# Side-chain choices in a minibinder for a Penicillium transcription factor domain

A binder at this site has to cover nonpolar groups while accommodating the charged side chains and backbone polar groups around them. The target is a transcription factor domain-containing protein from Penicillium, possibly a single domain of it, and the starting design is a helical minibinder of 65 residues. All structures here, and all gains, losses and neutral effects, come from computation rather than measurement.

Target sequence: MRHTLEAQVSLIVGDGLHLQAAVALYFRTVHTWIPIVSETCYNIRLSSIRVQMATSPSDLSLLTLCMALVCKEPVEGELPLSTRSLYASLKSFVALLEAMGTNSLEMLQGRLLLTIFEIGHAMYPAAYISTAANVRAAISLGINAPCEGLHKVFRDRQKAKEAQQTWRGIIITERSDLAPRMHIRSYSY

Starting binder: MDEDEEEKFREVVAKLFRLFNRYSRRTTDKEEIRRRVLKEIRKEFPDLSEDVRRAILEVLREFMR

This is the structural model for those sequences.
Amino acid sequence: MRHTLEAQVSLIVGDGLHLQAAVALYFRTVHTWIPIVSETCYNIRLSSIRVQMATSPSDLSLLTLCMALVCKEPVEGELPLSTRSLYASLKSFVALLEAMGTNSLEMLQGRLLLTIFEIGHAMYPAAYISTAANVRAAISLGINAPCEGLHKVFRDRQKAKEAQQTWRGIIITERSDLAPRMHIRSYSY
Amino acid sequence: MDEDEEEKFREVVAKLFRLFNRYSRRTTDKEEIRRRVLKEIRKEFPDLSEDVRRAILEVLREFMR
């Protein structure tokens, strides 16, 4: 599965330099209004993986490709085939990681970026479904709590801050999907 | 809100997300971003029903928190 994800990156950006550019674009754009990933911590983690000559974890690979996806824009009102193919592959990868029992903050951040992509391109009912799944995944991680409670779940203060921002992002997407129907659901404390 | 209004709401929200992305490159001032995004929304969608307009403003309030 990770080999398939790297092949999909090649279809979108060509090589690793294009992936770096796509991630940089994410931090200059989407991240400025929904800052769920610490750029400093993200870069430190990538550097550590390179220095150790290690394979990137699947959840980090998912997050990285979701950063690249979420910045893609339509051409003449339509999403390019390569973008739609990457989206489908990433949704499939989420399903695979779920089946393997993965539920990390990084996976949830990737899921959230996928939902932002779906809302931004009016992809329904997929956005409704993914929004609900993100709420459930956040509850399972214990991040649906006030900021004060998050340091009990995460010892690292930067991770706790990312978790807080991720939960806020999930609330934003829920409200963006379901504002006409807000009386139907509440998963927040 | 009827089905046609809900479809319009989804269209406007999609545009709103893309406009936030565009204007966030220019400034970190959230209120300026909000003003520019609203100006563009009103220009592109001048005939929104009151229910859709109210729902859009609720979404924007969430972004501004």
């Amino acid at each position: 599965m990770r080999h398939t994800l790297e092949a999909q990156v090649s279809l979108i950006v060509g090589d690793g330099l294009h992936l770096q550019a796509a991630v940089a674009l994410y931090f200059r754009t989407v991240h400025t209004w929904i800052p769920i990933v610490s750029e400093t911590c993200y870069n430190i983690r990538l550097s550590s993986i390179r220095v150790q000559m290690a394979t990137s974890p699947s959840d980090l690979s998912l997050l990285t490709l979701c950063m690249a996806l979420v910045c893609k824009e339509p051409v003449e009102g339509e999403l390019p085939l390569s973008t739609r193919s990457l989206y489908a592959s990433l949704k499939s990868f989420v399903a695979l990681l779920e089946a393997m029992g993965t539920n990390s903050l990084e996976m949830l951040q990737g899921r959230l970026l996928l939902t932002i992509f779906e809302i931004g391109h009016a992809m329904y009912p997929a956005a409704y479904i993914s929004t609900a799944a993100n709420v459930r995944a956040a509850i399972s991680l214990g991040i649906n709590a006030p900021c004060e409670g998050l340091h009990k779940v995460f010892r690292d203060r930067q991770k706790a801050k990312e978790a807080q921002q991720t939960w806020r992002g999930i609330i934003i997407t829920e409200r963006s999907d379901l504002a006409p129907r807000m009386h139907i659901r509440s998963y927040s404390y | 809100m009827d089905e046609d209004e809900e479809e319009k709401f989804r269209e406007v929200v999609a545009k709103l997300f893309r406009l936030f992305n565009r204007y966030s490159r220019r400034t970190t001032d959230k209120e300026e971003i909000r003003r520019r995004v609203l100006k563009e929304i009103r220009k592109e969608f001048p005939d929104l029903s009151e229910d859709v307009r109210r729902a859009i403003l609720e979404v924007l309030r969430e972004f501004m928190r």

Each variant carries one binder mutation and is compared with the parent sequence, the best design up to that point.

## Lysine 30 to phenylalanine

Changing lysine 30 to phenylalanine, in the second helix, is predicted to strengthen binding. The lysine sits near the like-charged target Arg168, whereas the phenylalanine packs against target Trp33. Relief of repulsion and added aromatic contact may both contribute. This variant becomes the parent sequence.

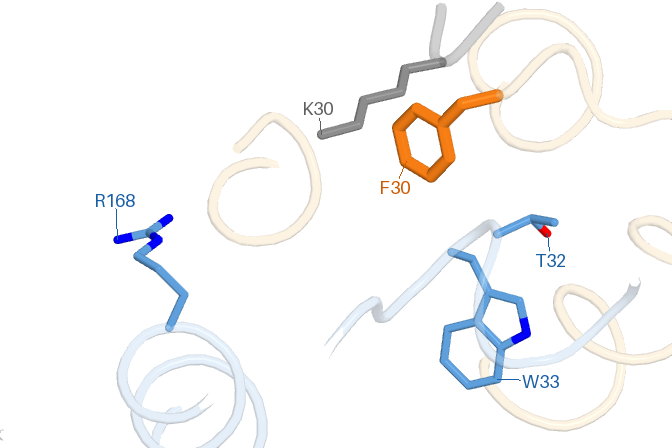
Lysine 30 (gray) to phenylalanine (orange), with target Thr32, Trp33 and Arg168 (blue). Only one of the repeated predictions is pictured each time, with dashes for its possible hydrogen bonds; the discussion ignores those that don't recur across predictions.

## Phenylalanine 17 to leucine

Mutating phenylalanine 17 to leucine, in the first helix, brings a large predicted loss. The ring touches target Trp33, Ile116, Ile119, Gly120 and Ser176. Leucine no longer reaches Ile116 or Ser176, probably leaving this pocket underfilled. Phe17 stays.

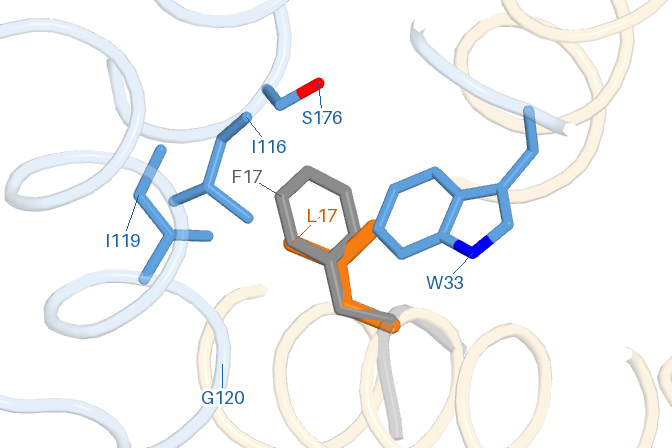
Phenylalanine 17 to leucine, with target Trp33, Ile116, Ile119, Gly120 and Ser176.

## Alanine 14 to serine

With alanine 14 changed to serine, predicted binding is essentially unchanged. This first-helix position trades packing on target Gly120 and Ala122 for a hydrogen bond to the Ile119 backbone, apparently an even exchange. Alanine is kept.

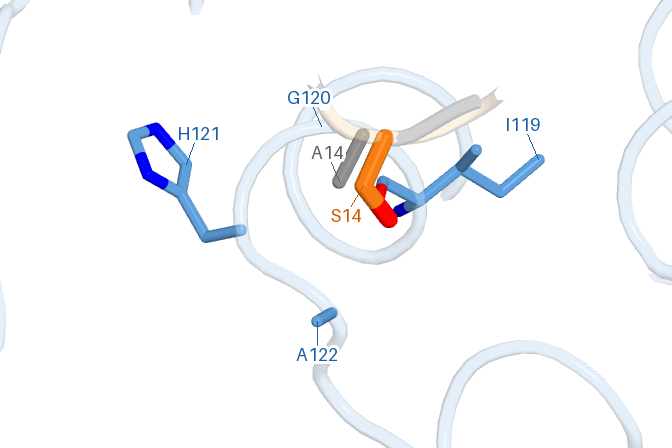
Alanine 14 to serine, with target Ile119, Gly120, His121 and Ala122.

## Phenylalanine 17 to tyrosine

Phenylalanine 17 to tyrosine is predicted to be neutral. Tyrosine preserves the ring's contacts and adds a hydrogen bond to target Ser176, perhaps only repaying the cost of taking its hydroxyl out of water. The parent sequence stands.

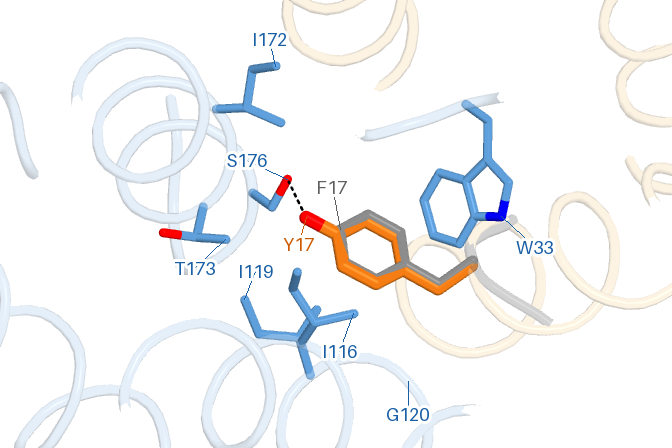
Phenylalanine 17 to tyrosine, with target residues including Trp33, Ile116, Ile119 and Ser176.

## Arginine 18 to glutamine

Converting arginine 18 to glutamine, in the first helix, leaves predicted binding about the same. Glutamine loses the packing on target Pro74 but still hydrogen-bonds to the Gly120 backbone, suggesting that a neutral donor suffices. Arginine remains.

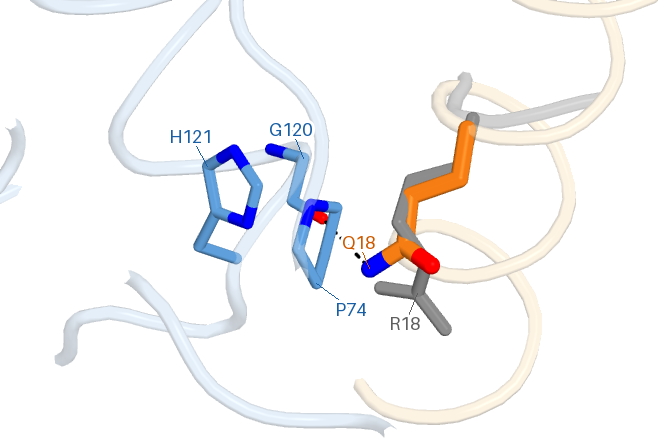
Arginine 18 to glutamine, with target Pro74, Gly120 and His121.

## Phenylalanine 17 to isoleucine

Phenylalanine 17 to isoleucine is predicted to weaken binding sharply. Contact with target Ile119 and Gly120 survives, but Trp33, Ile116 and Ser176 are lost. Taken with leucine and tyrosine, this suggests that the pocket needs a ring's reach and flat shape as well as hydrophobicity. The mutation is dropped.

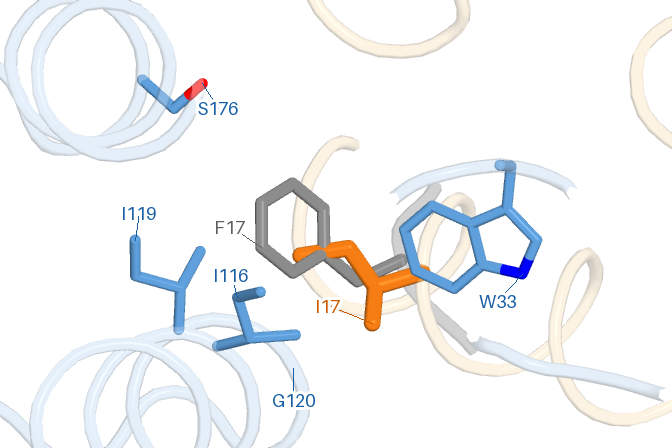
Phenylalanine 17 to isoleucine, with target Trp33, Ile116, Ile119, Gly120 and Ser176.

## Arginine 18 to glutamate

Changing arginine 18 to glutamate gives a predicted loss. Contacts with target Pro74 and Gly120 disappear, and binder Ala14 loses its packing too. Unlike arginine or glutamine, a carboxylate cannot donate a hydrogen bond to a backbone carbonyl, which likely explains the difference. Arg18 is retained.

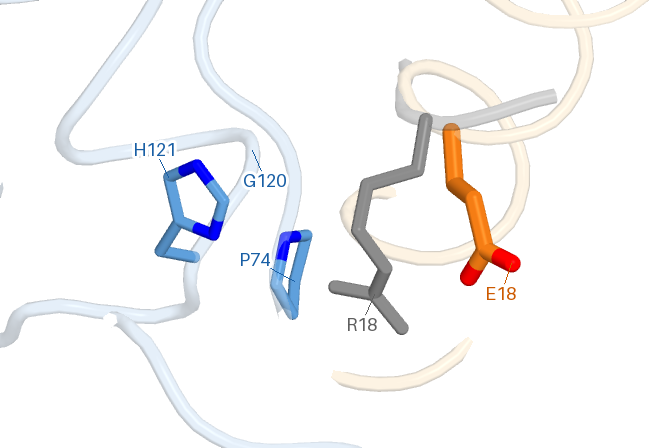
Arginine 18 to glutamate, with target Pro74, Gly120 and His121.

## Glutamate 62 to glutamine

Glutamate 62 to glutamine, in the third helix, has little predicted effect. Glutamine still packs on target Arg175 but gives up the salt bridge to it, the Ile172 contact and a backbone hydrogen bond involving Arg168. These interactions seem to add little overall. Glutamate stays.

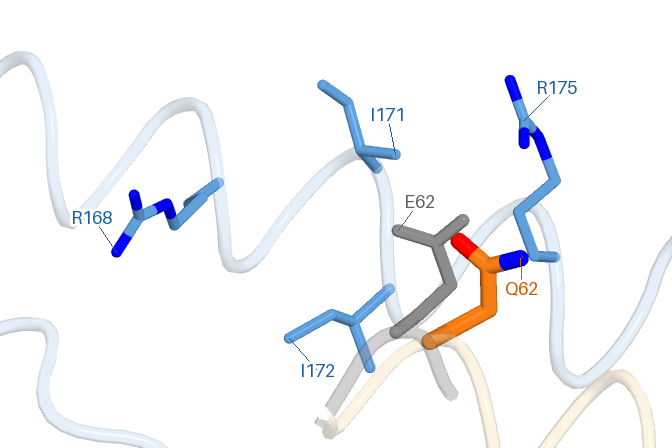
Glutamate 62 to glutamine, with target Arg168, Ile171, Ile172 and Arg175.

## Serine 24 to leucine

Mutating serine 24 to leucine, in the first helix, is predicted to diminish binding greatly. Serine packs on target Thr29 and hydrogen-bonds to its backbone. Leucine touches Thr29 and Trp33 but cannot make that bond, and its bulk may crowd a close approach. Ser24 is kept.

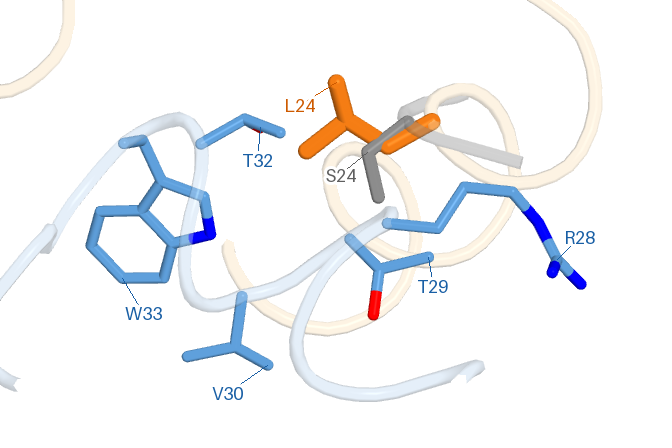
Serine 24 to leucine, with target Arg28, Thr29, Val30, Thr32 and Trp33.

## Valine 13 to isoleucine

Predicted binding holds steady on changing valine 13 to isoleucine. Both side chains pack from the first helix onto target Ser176, and the extra carbon finds no new partner. Valine remains.

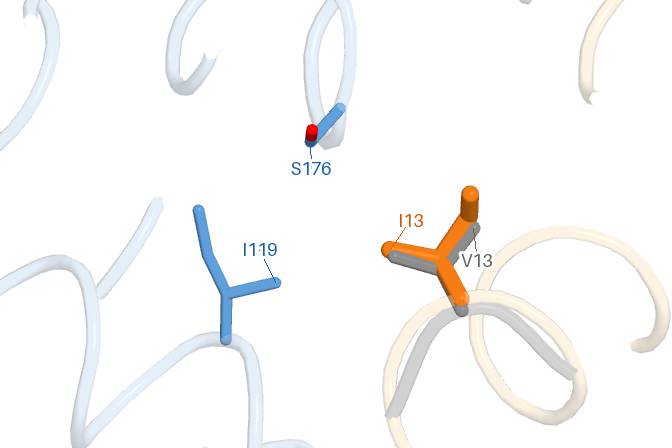
Valine 13 to isoleucine, with target Ile119 and Ser176.

## Arginine 22 to lysine

Arginine 22 to lysine, also in the first helix, makes no appreciable difference to predicted binding. Arginine only grazes target Glu73 and lysine has no stable partner, so little appears to be at stake. The mutation is not adopted.

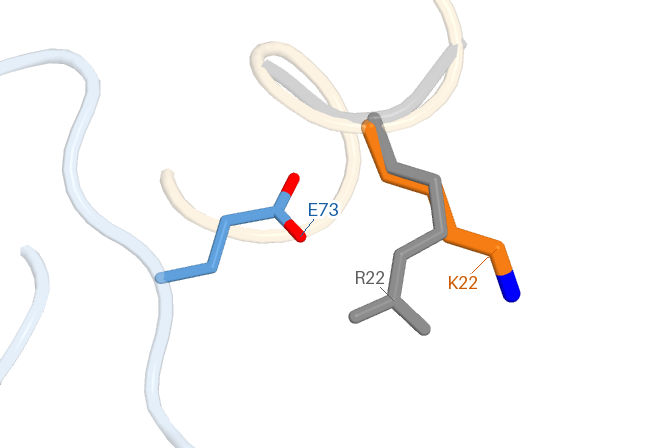
Arginine 22 to lysine, with target Glu73.

## Asparagine 21 to lysine

With asparagine 21 changed to lysine, predicted binding is again unchanged. The first-helix asparagine only brushes the target around Thr29, Val30 and Cys71. Lysine packs on Val30 and hydrogen-bonds to the backbones of Val70 and Lys72, but the cost of ordering and desolvating a flexible, charged chain may cancel the benefit. Lysine is not carried forward.

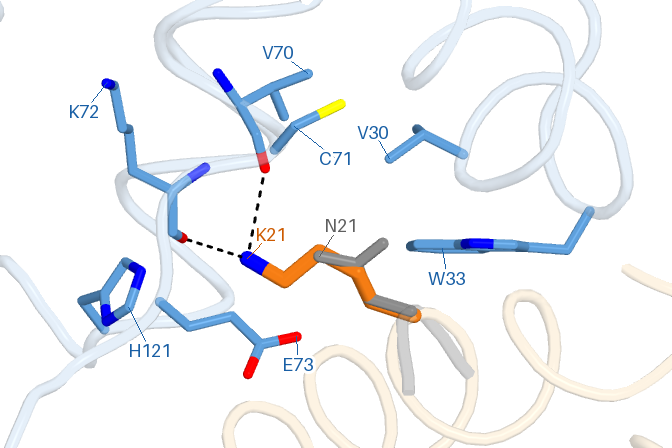
Asparagine 21 to lysine, with target residues including Val30, Val70 and Lys72.

## Asparagine 21 to tyrosine

Asparagine 21 to tyrosine is predicted to boost binding. In place of glancing contacts, tyrosine packs against target Thr29, Val30, Cys71 and Glu73 and hydrogen-bonds to the Cys71 backbone. A rigid ring plausibly fills this space better than asparagine and at less cost than lysine. This variant, which also carries Phe30, becomes the parent sequence.

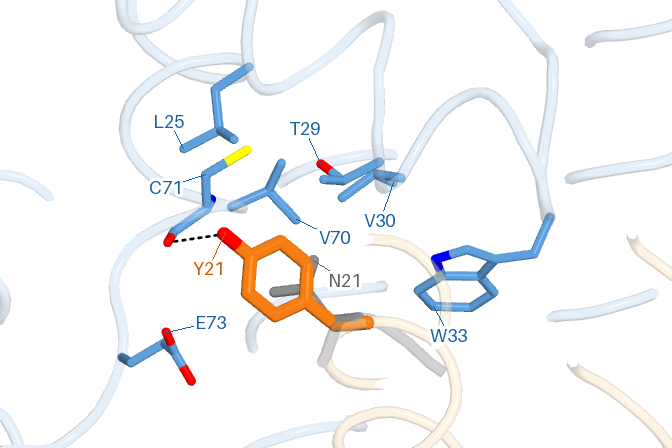
Asparagine 21 to tyrosine, with target residues including Thr29, Val30, Cys71 and Glu73.

## Arginine 65 to lysine

Changing arginine 65 to lysine, at the C-terminus, leaves predicted binding much as it is. Arginine hydrogen-bonds to the target Thr32 backbone and packs on Pro35, while lysine merely skims Arg168. These terminal contacts appear dispensable. Arginine stays.

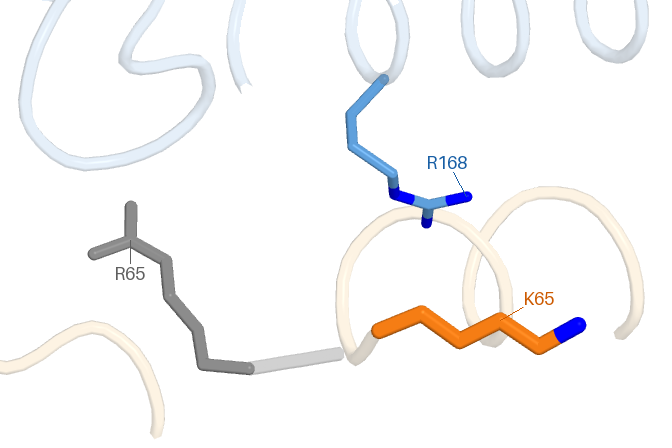
Arginine 65 to lysine, with target Arg168 and the old binder overlaid on the new pose.

## Valine 59 to glutamine

Valine 59 to glutamine, in the third helix, produces a large predicted loss. Packing on target Ser176 gives way to a hydrogen bond with Arg175, and the binder shifts. Its Phe9 leaves Ser176, and its Arg10 loses target Tyr124 and Tyr128 and approaches the like-charged Arg181. The longer polar side chain probably disturbs how the helices seat. Val59 is retained.

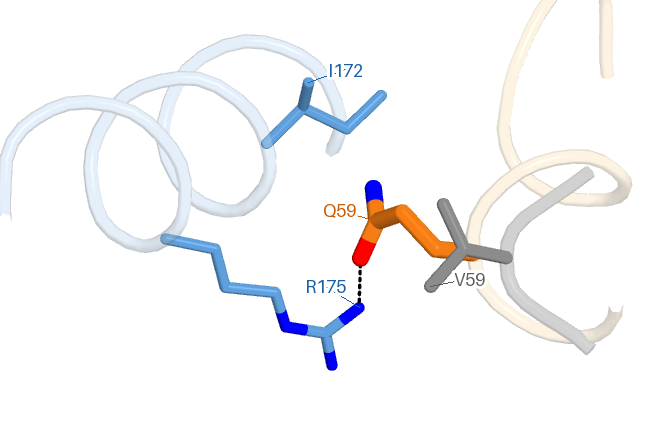
Valine 59 to glutamine, with target Ile172 and Arg175 and the old binder overlaid on the new pose.

## What the predictions favor

The best design combines lysine 30 to phenylalanine with asparagine 21 to tyrosine. Its interface is modelled confidently, and its predicted binding is much improved over the start.

Final binder: MDEDEEEKFREVVAKLFRLFYRYSRRTTDFEEIRRRVLKEIRKEFPDLSEDVRRAILEVLREFMR

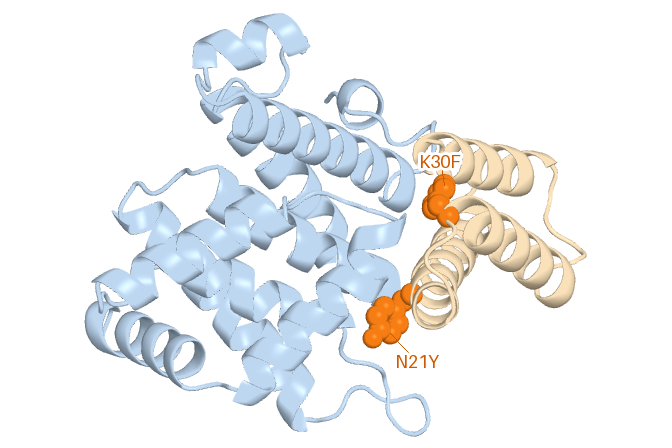
The final complex, with the target pale blue, the binder pale orange and the mutated side chains as orange spheres.

The predictions favor an aromatic core: phenylalanine or tyrosine at binder position 17, in the pocket lined by target Trp33, Ile116 and Ile119, and phenylalanine at 30 against Trp33. Binder Phe20 and Phe63 also contact Trp33 but are untested. Tyrosine at 21 extends the interface toward target Val30 and Cys71.

Around this core, the predictions favor a hydrogen-bond donor at binder position 18, a small polar serine at 24 beside target Thr29, and a compact nonpolar valine at 59 against target Ser176. Binder positions 13, 14, 22, 62 and 65 tolerate the conservative changes tried.

The choices to avoid are leucine or isoleucine at 17, glutamate at 18, leucine at 24, glutamine at 59, and lysine at 30, where its charge lies near target Arg168.